# Recognition of an extended strand in Lsr2

A valine set between two threonines marked the middle of the site on Lsr2, a nucleoid-associated protein of mycobacteria. It lay in an extended strand near the N-terminus, with lysines toward one end and aspartates just beyond the other.

Target sequence: MAKKVTVTLVDDLDGTAKADETVEFGLDGVTYEIDLSTKNAEKLRGDLKRWVEAGRRVGGRKRGRSSTGRRGAIDREQSAAIREWARRNGHNVSTRGRIPADVIEAFHAAT

Starting minibinder, 91 residues: SGPRIEVPPGRDRVLVEMEFGKHVVRFVLSRRRGGSYDELHLHNMSPELIRRLRRVLRRAKRKSMAEVIRLMFEEKVRYVDELEREEAAHQ

Predicted complex (target, then binder):
């Protein structure tokens, strides 16, 4: 009999190393999980860094229905302030409620 | 009945480490539907031991991979038992 038997997850990328963590990532609306050693998890995150930095982050709450409260999220058409601000390149929007963060950031970038 | 090695739900492989005294045997078990293992990745084994395993697999046409691994395990334990018996006889 073996004196000690240890069972762990294997690194999915190389197929031989011990996995130390499970990383979740998505692409084109599909979510994946991958078990990785610390080394390979750092490599994955590093390889993705330039794409993440170049990309436009979309704050995501899954909307099972259209009637959710939209605090902190950009309205999908920003038919409100963003469209007006972008068109005039001014910021005299006074639609109801909040100013979306993207409008604020676009305003800062323009100034 | 010997130790059972199960693959966690949602995974199709695990890394197994077995300690035999100062020796460590590492291998990956992959499982498919049907209860057979299609792939065995072994670490810290000499190339000669791997060749012996492959020879056993070729000769054991009706044995599963799990049975071959069990036989390897039993053979290793038997070897350790022999060494312990020889050491006791010389004390």
């Amino acid at each position: 009999m073996a004196k000690k038997v240890t069972v762990t997850l294997v690194d999915d990328l190389d197929g031989t190393a011990k996995a130390d963590e499970t990383v979740e990532f998505g692409l084109d609306g599909v979510t994946y999980e991958i078990d990785l050693s610390t080394k390979n998890a750092e490599k994955l995150r590093g390889d993705l860094k330039r794409w993440v930095e170049a990309g436009r982050r979309v704050g995501g709450r899954k909307r099972g229905r259209s009637s959710t409260g939209r605090r902190g999220a950009i309205d999908r058409e920003q038919s409100a302030a963003i469209r007006e601000w972008a068109r005039r390149n001014g910021h005299n929007v006074s639609t109801r409620g909040r100013i979306p963060a993207d409008v604020i950031e676009a305003f800062h970038a323009a100034t | 009945s010997g130790p059972r090695i199960e693959v966690p739900p949602g995974r199709d492989r695990v890394l197994v480490e077995m300690e035999f005294g100062k020796h460590v045997v590492r291998f990956v078990l992959s499982r498919r539907r049907g209860g057979s293992y299609d792939e065995l990745h072994l670490h810290n084994m000499s190339p000669e031991l791997i060749r012996r395993l492959r020879r056993v697999l070729r000769r054991a046409k009706r044995k599963s991979m799990a049975e071959v691994i069990r036989l390897m395990f039993e053979e290793k334990v038997r070897y350790v038992d022999e060494l312990e018996r020889e050491e006791a006889a010389h004390q």

All structures and outcomes described here were computed, and none was measured in an experiment.

In the starting model, the binder's first strand ran alongside the target's. Binder L15 made a backbone hydrogen bond with target T8, E17 with T6, and E19 with K3 and K4. Binder V14 and M18 rested against target V7 and V5, respectively, while binder R11 formed a salt bridge with target D35. A script chose the substitutions, and each candidate was compared with the template, meaning the best design up to that point.

## 1. Positions 13, 43 and 73

Changing R to W at position 13, H to N at position 43 and F to M at position 73 made the binder a poorer predicted partner for the target. In the template, R13 had lain against target V10 and H43 against target T16, while F73 had no consistent contact. The candidate could not be placed reliably, so its new contacts were unknown. Replacing a flexible, charged arginine with a rigid indole may have contributed, but the three effects could not be separated.

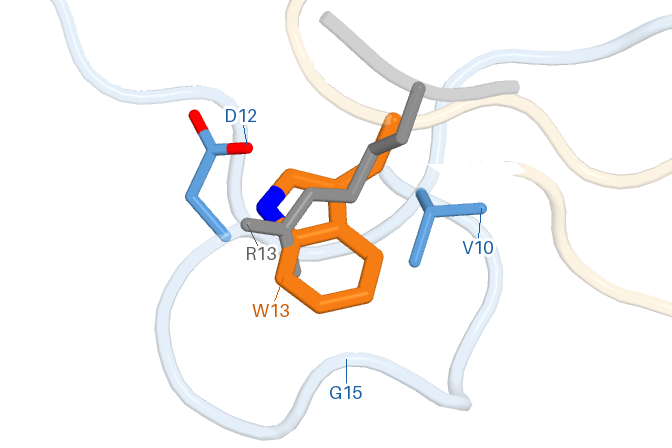
R to W at position 13 beside target V10, D12 and G15, with the old side chain gray, the new one orange and target residues blue. Here and below, any dashes link polar atoms that lie close in one sampled model; a bond that most other predictions lack is treated as absent in the text.

## 2. Positions 14, 15 and 19

With V to E at position 14, L to N at position 15 and E to P at position 19, predicted binding was far weaker than for the template. No dependable arrangement of the complex emerged. All three positions lay in the pairing strand, where V14 had met target V7 and L15 had met target K18. Proline lacks an amide hydrogen and fits poorly within a sheet, so it plausibly disrupted the backbone bonds to target K3 and K4. The other substitutions also removed nonpolar surface.

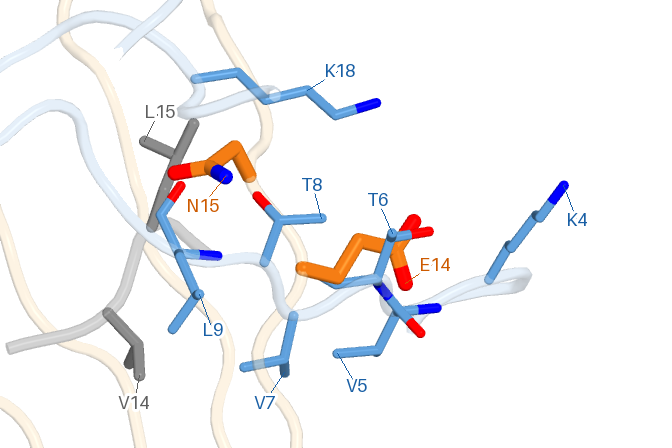
L to N at position 15 and V to E at position 14, with the target stretch from K4 to L9 and K18.

## 3. Positions 6 and 15

The candidate carrying E to S at position 6 and L to E at position 15 was predicted to associate less readily than the template. Its position on the target was uncertain. Binder E6 had only grazed target V7, making L15 the likelier source of the loss. A glutamate might seem a natural partner for target K18, but lysine also has a hydrocarbon stem, which leucine may have been better shaped to cover.

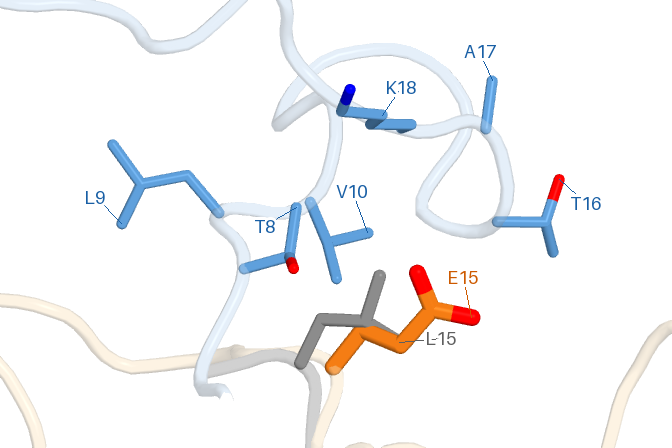
L to E at position 15, with target T8, V10, T16 and K18.

## 4. Positions 13, 15 and 18

R to Y at position 13, L to F at position 15 and M to I at position 18 together gave what was probably a worse binder in the model. The original residues had touched target V10, K18 and V5, respectively, and no trustworthy pose showed what their replacements did. All three new side chains could offer nonpolar surface, which suggested that hydrophobicity alone was insufficient. Aromatic rings and a branched isoleucine impose different shapes from the chains they replaced.

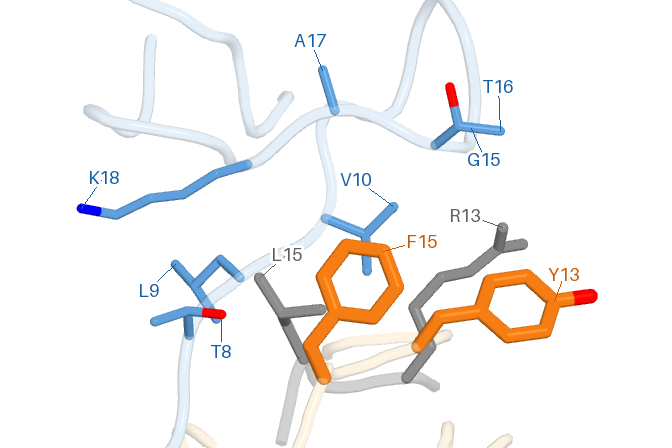
L to F at position 15 and R to Y at position 13, with target T8, V10, G15 and K18.

## 5. Positions 13 and 19

Substituting R to I at position 13 and E to T at position 19 severely compromised predicted affinity. The model found no convincing placement. Isoleucine and threonine both suit strands, so a simple loss of strand preference was an unlikely cause. Both, however, shortened a charged side chain, and the reach or charge of R13 near target V10, or of E19 along target K4, may have been missed.

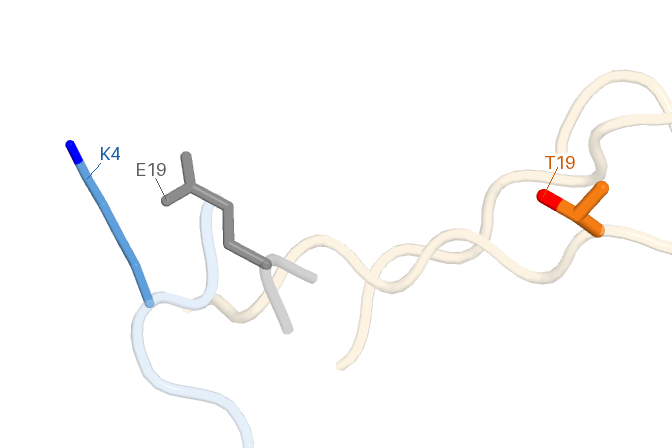
E to T at position 19 beside target K4.

## 6. Positions 13 and 43

Evaluating R to I at position 13 with H to Y at position 43 suggested poorer binding in the model. The template's contacts at these positions were with target V10 and T16, and the candidate's could not be established. Isoleucine was a reasonable chemical match for a valine, yet it had now appeared in two weaker candidates. The drop was smaller than in candidate 5, indicating that the accompanying substitution also mattered.

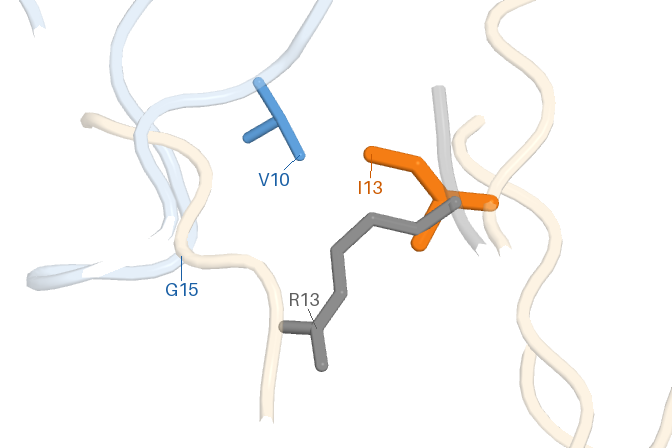
R to I at position 13, with target V10 and G15.

## 7. Positions 13, 14 and 15

R to I at position 13, V to S at position 14 and L to S at position 15 made the design a much worse predicted binder. Again the complex had no reliable geometry. These consecutive residues had covered target V10, V7 and K18. Because neighboring side chains in a strand point in opposite directions, the two small, polar serines probably stripped packing from both faces of the sheet at once.

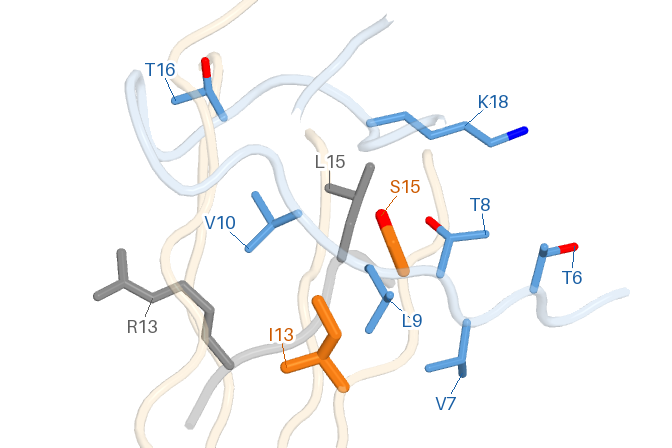
L to S at position 15 and R to I at position 13, with target V7, T8, V10 and K18.

## 8. Positions 18 and 19

With M to N at position 18 and E to Q at position 19 in place, modelled binding was weaker than for the template. The candidate did not settle into a credible pose. Asparagine offered a short polar group where methionine had lain against target V5, and glutamine kept the length of glutamate but removed its charge beside target K4. Either could have loosened this end of the paired strands.

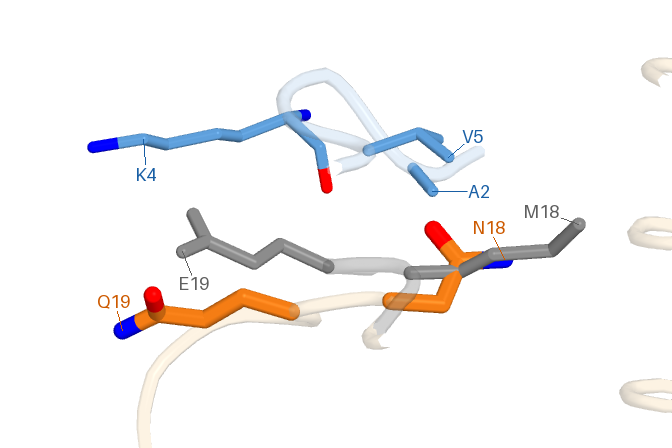
E to Q at position 19 and M to N at position 18, with target A2, K4 and V5.

## 9. Positions 39 and 81

The candidate with E to A at position 39 and D to R at position 81 was predicted to associate far more readily than the template. Position 39, in the third strand, had no persistent target contact before or after. Position 81, in the second helix, had also lacked one, and its new arginine sat near target K3, a pairing of like charges that would ordinarily be unfavorable.

Elsewhere, binder P8 gained packing against target V7 and L9, and binder F20 against target K3, while E19 lost its backbone bond to K3. The contacts at the substituted positions did not explain the gain, which may have reflected an indirect change in how the binder sat. Both substitutions were carried forward into the new template.

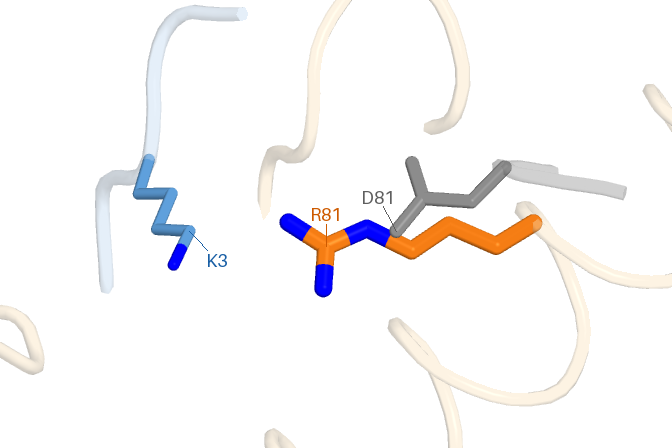
D to R at position 81 beside target K3.

## 10. Positions 4, 20 and 40

R to P at position 4, F to A at position 20 and L to D at position 40 amounted to a probably neutral change in predicted binding. Position 4 lost a faint contact with target V5, and position 40 stayed clear of the target. Where F20 had covered target M1 and K3, alanine only brushed M1 and A2.

Binder P3 and E19 also lost packing, on target V5 and K4. New contacts may have compensated, since binder V28 met target V10, V77 met target K3, and R13 bonded to the backbone of target G15. The aromatic ring thus seemed dispensable in this combination, but the template was retained.

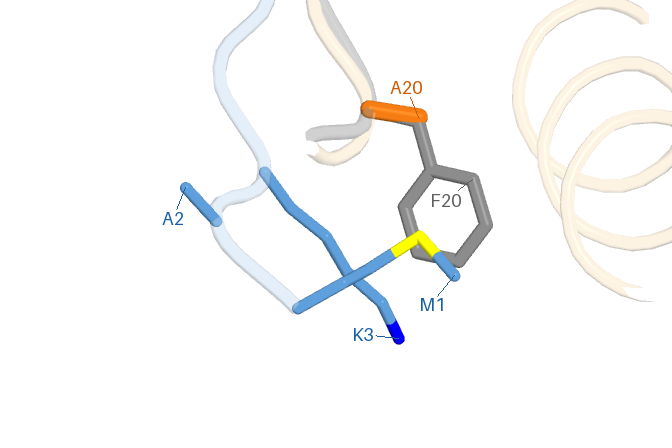
F to A at position 20, with target M1, A2 and K3.

## 11. Positions 2, 53 and 81

Substituting G to L at position 2, L to F at position 53 and R to D at position 81 sharply reduced predicted affinity. No well-defined complex remained. Neither G2 nor L53 had been in regular contact with the target, and the third substitution restored the original aspartate. An acid near target K3 might have looked attractive, yet the result was consistent with arginine being preferred there. Two accompanying changes kept this from being a clean test.

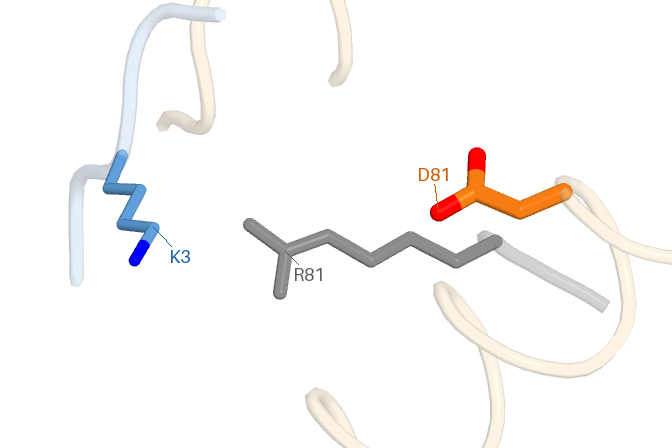
R to D at position 81 beside target K3.

## 12. Positions 3, 43 and 53

Assessment of P to V at position 3, H to E at position 43 and L to F at position 53 pointed to better predicted binding. Proline had touched target V5, whereas valine reached both K4 and V5, a plausible benefit of a nonpolar side chain on a less constrained backbone. Position 43 was already out of steady contact in this template and remained so, as did position 53.

Binder R13 gained a hydrogen bond to the backbone of target D12, and binder L42 replaced H41 against target T16. No single substitution could be credited, although F53 was evidently tolerable here despite its presence in candidate 11. All three were carried into the new template.

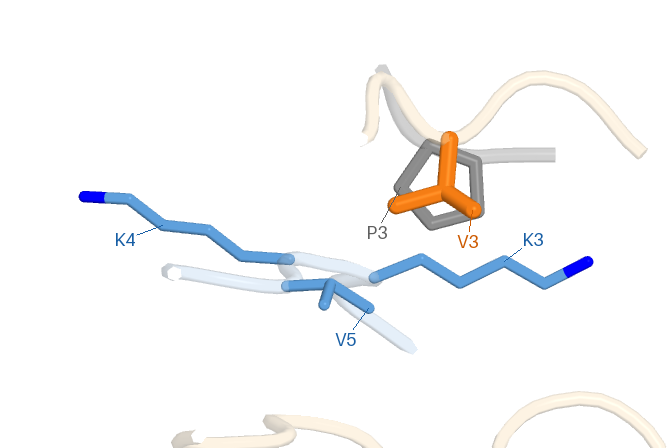
P to V at position 3, with target K3, K4 and V5.

## 13. Positions 4, 13 and 14

R to K at position 4, R to Q at position 13 and V to I at position 14 left the binder with weaker predicted binding. Position 4 kept its light touch on target V5, and position 14 still packed against target V7. The clearest change was at position 13. Arginine had rested on target V10 and engaged target D12 through both a salt bridge and a hydrogen bond to its backbone. The shorter, neutral glutamine lost both links and scarcely reached V10, which probably accounted for part of the decline.

Binder P8, R11 and L42 also lost packing, and new contacts from binder R26 and H41 to target T16 did not make up the difference.

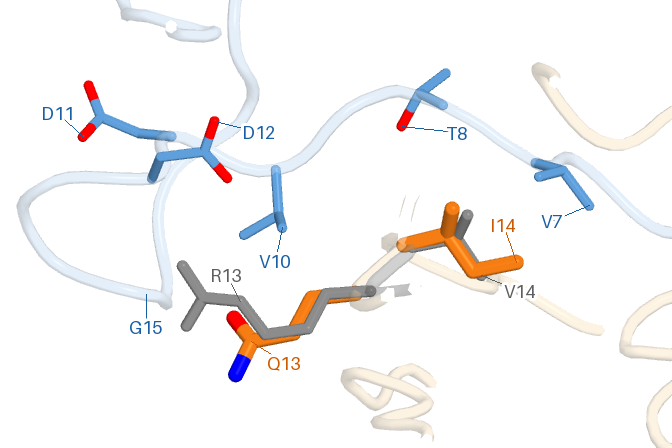
R to Q at position 13 and V to I at position 14, with target V7, V10 and D12.

## 14. Positions 8 and 28

With P to I at position 8 and V to A at position 28, computed binding was much weaker than for the template. The proline had spanned target V7, T8 and L9, but isoleucine retained only L9. Alanine gave up the valine's marginal contacts with target V10, G15 and T16, and binder R13 lost both links to target D12. Proline's ring may have held its loop in a shape that fitted the target strand, while the smaller residue at position 28 may have weakened support near R13.

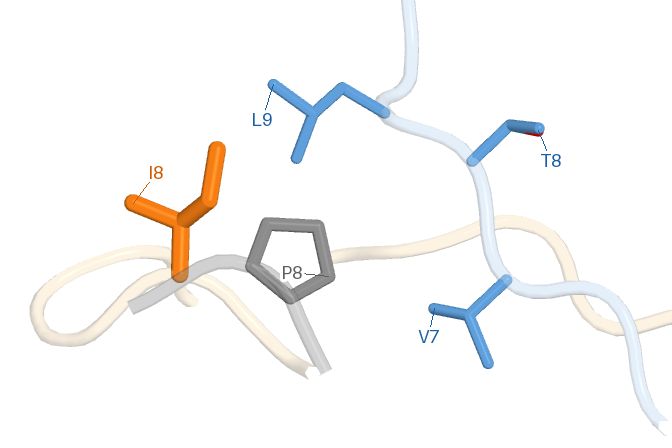
P to I at position 8, with target V7, T8 and L9.

## 15. Positions 18, 69 and 84

The candidate bearing M to H at position 18, I to T at position 69 and E to H at position 84 was predicted to associate less readily. Histidine 18 still packed against target V5, and histidine 84 made fuller contact with target M1 than glutamate had. Binder I69, however, had packed against target V7, whereas threonine only skimmed V5 and V7. Binder V16 gained contact with target V7, and H41 replaced L42 at target T16. More polar residues at positions 18 and 69 probably made a poorer cover for the target's two valines.

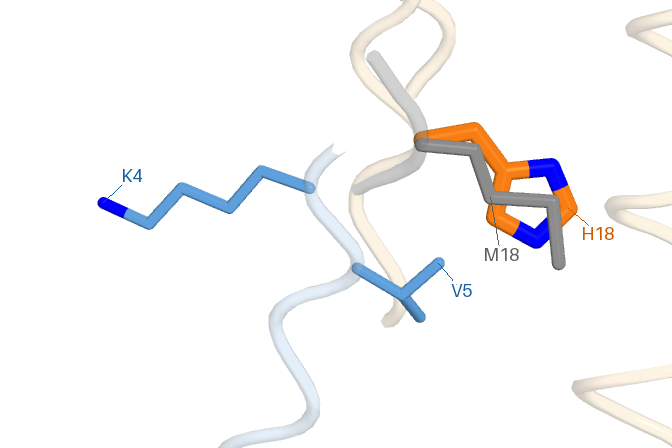
M to H at position 18, with target K4 and V5.

## 16. Positions 17 and 28

E to W at position 17 and V to H at position 28 produced a probably poorer binder, according to the model. Tryptophan preserved the backbone bond to target T6. Histidine added packing on target V10 and T16 and a hydrogen bond to the T16 backbone. However, binder R13 exchanged its links with target D12 for a bond to the backbone of target G15, and binder R11 lost packing on target D35. The added contacts apparently did not repay those losses. Both a smaller and a larger residue at position 28 had now coincided with loss of the D12 salt bridge.

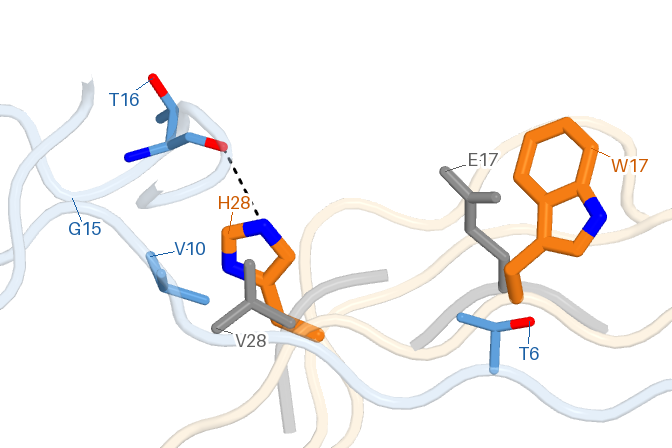
V to H at position 28 and E to W at position 17, with target T6, V10, G15 and T16.

## 17. Positions 14 and 16

Substituting V to A at position 14 and V to E at position 16 greatly diminished predicted affinity. The candidate could not be positioned with any certainty. Binder V14 had packed against target V7, and V16 had lightly touched target V5 and T6. Alanine reduced the nonpolar surface, while glutamate probably put a charge on the same face as the target's valines. Both also favor strands less than valine does.

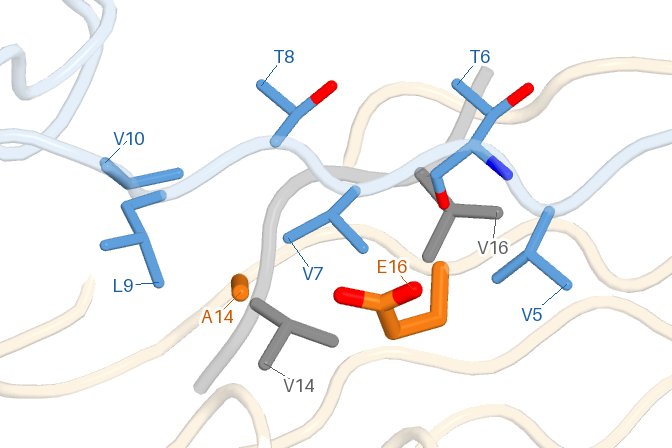
V to A at position 14 and V to E at position 16, with the target stretch from V5 to V10.

## What the target asked of a binder

The best design was candidate 12, whose interface was confidently modelled and whose predicted binding was far better than that of the start. It carried P to V at position 3, E to A at position 39, H to E at position 43, L to F at position 53 and D to R at position 81.

Final sequence: SGVRIEVPPGRDRVLVEMEFGKHVVRFVLSRRRGGSYDALHLENMSPELIRRFRRVLRRAKRKSMAEVIRLMFEEKVRYVRELEREEAAHQ

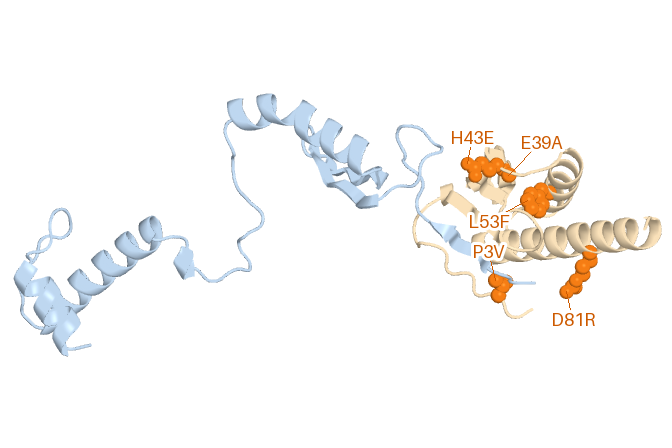
The final complex, with the target pale blue, the binder pale orange and the side chains differing from the start as orange spheres.

The predictions favored an intact pairing strand, with binder positions 15, 17 and 19 bonded to the backbone of target T8, T6 and K4. Around it they favored nonpolar cover: binder V3, I5, M18 and F73 on target V5, binder V7, P8, V14 and I69 on target V7, and binder L15 on target K18. Long, charged side chains completed the interface, with binder R13 at target V10 and D12, R11 at target D35 and T22, and E19 along target K4. Arginine at position 81 belonged to the better designs, although its contacts did not explain why.

The predictions disfavored proline in the pairing strand, small or polar replacements at positions 14 to 16, polar residues at 18 and 69, and the loss of P8, R13 or V28. Since every candidate combined substitutions, these preferences remained inferences. Taken together, they favored preserving the strand pairing and the packing around it over adding bulk or simply matching opposite charges.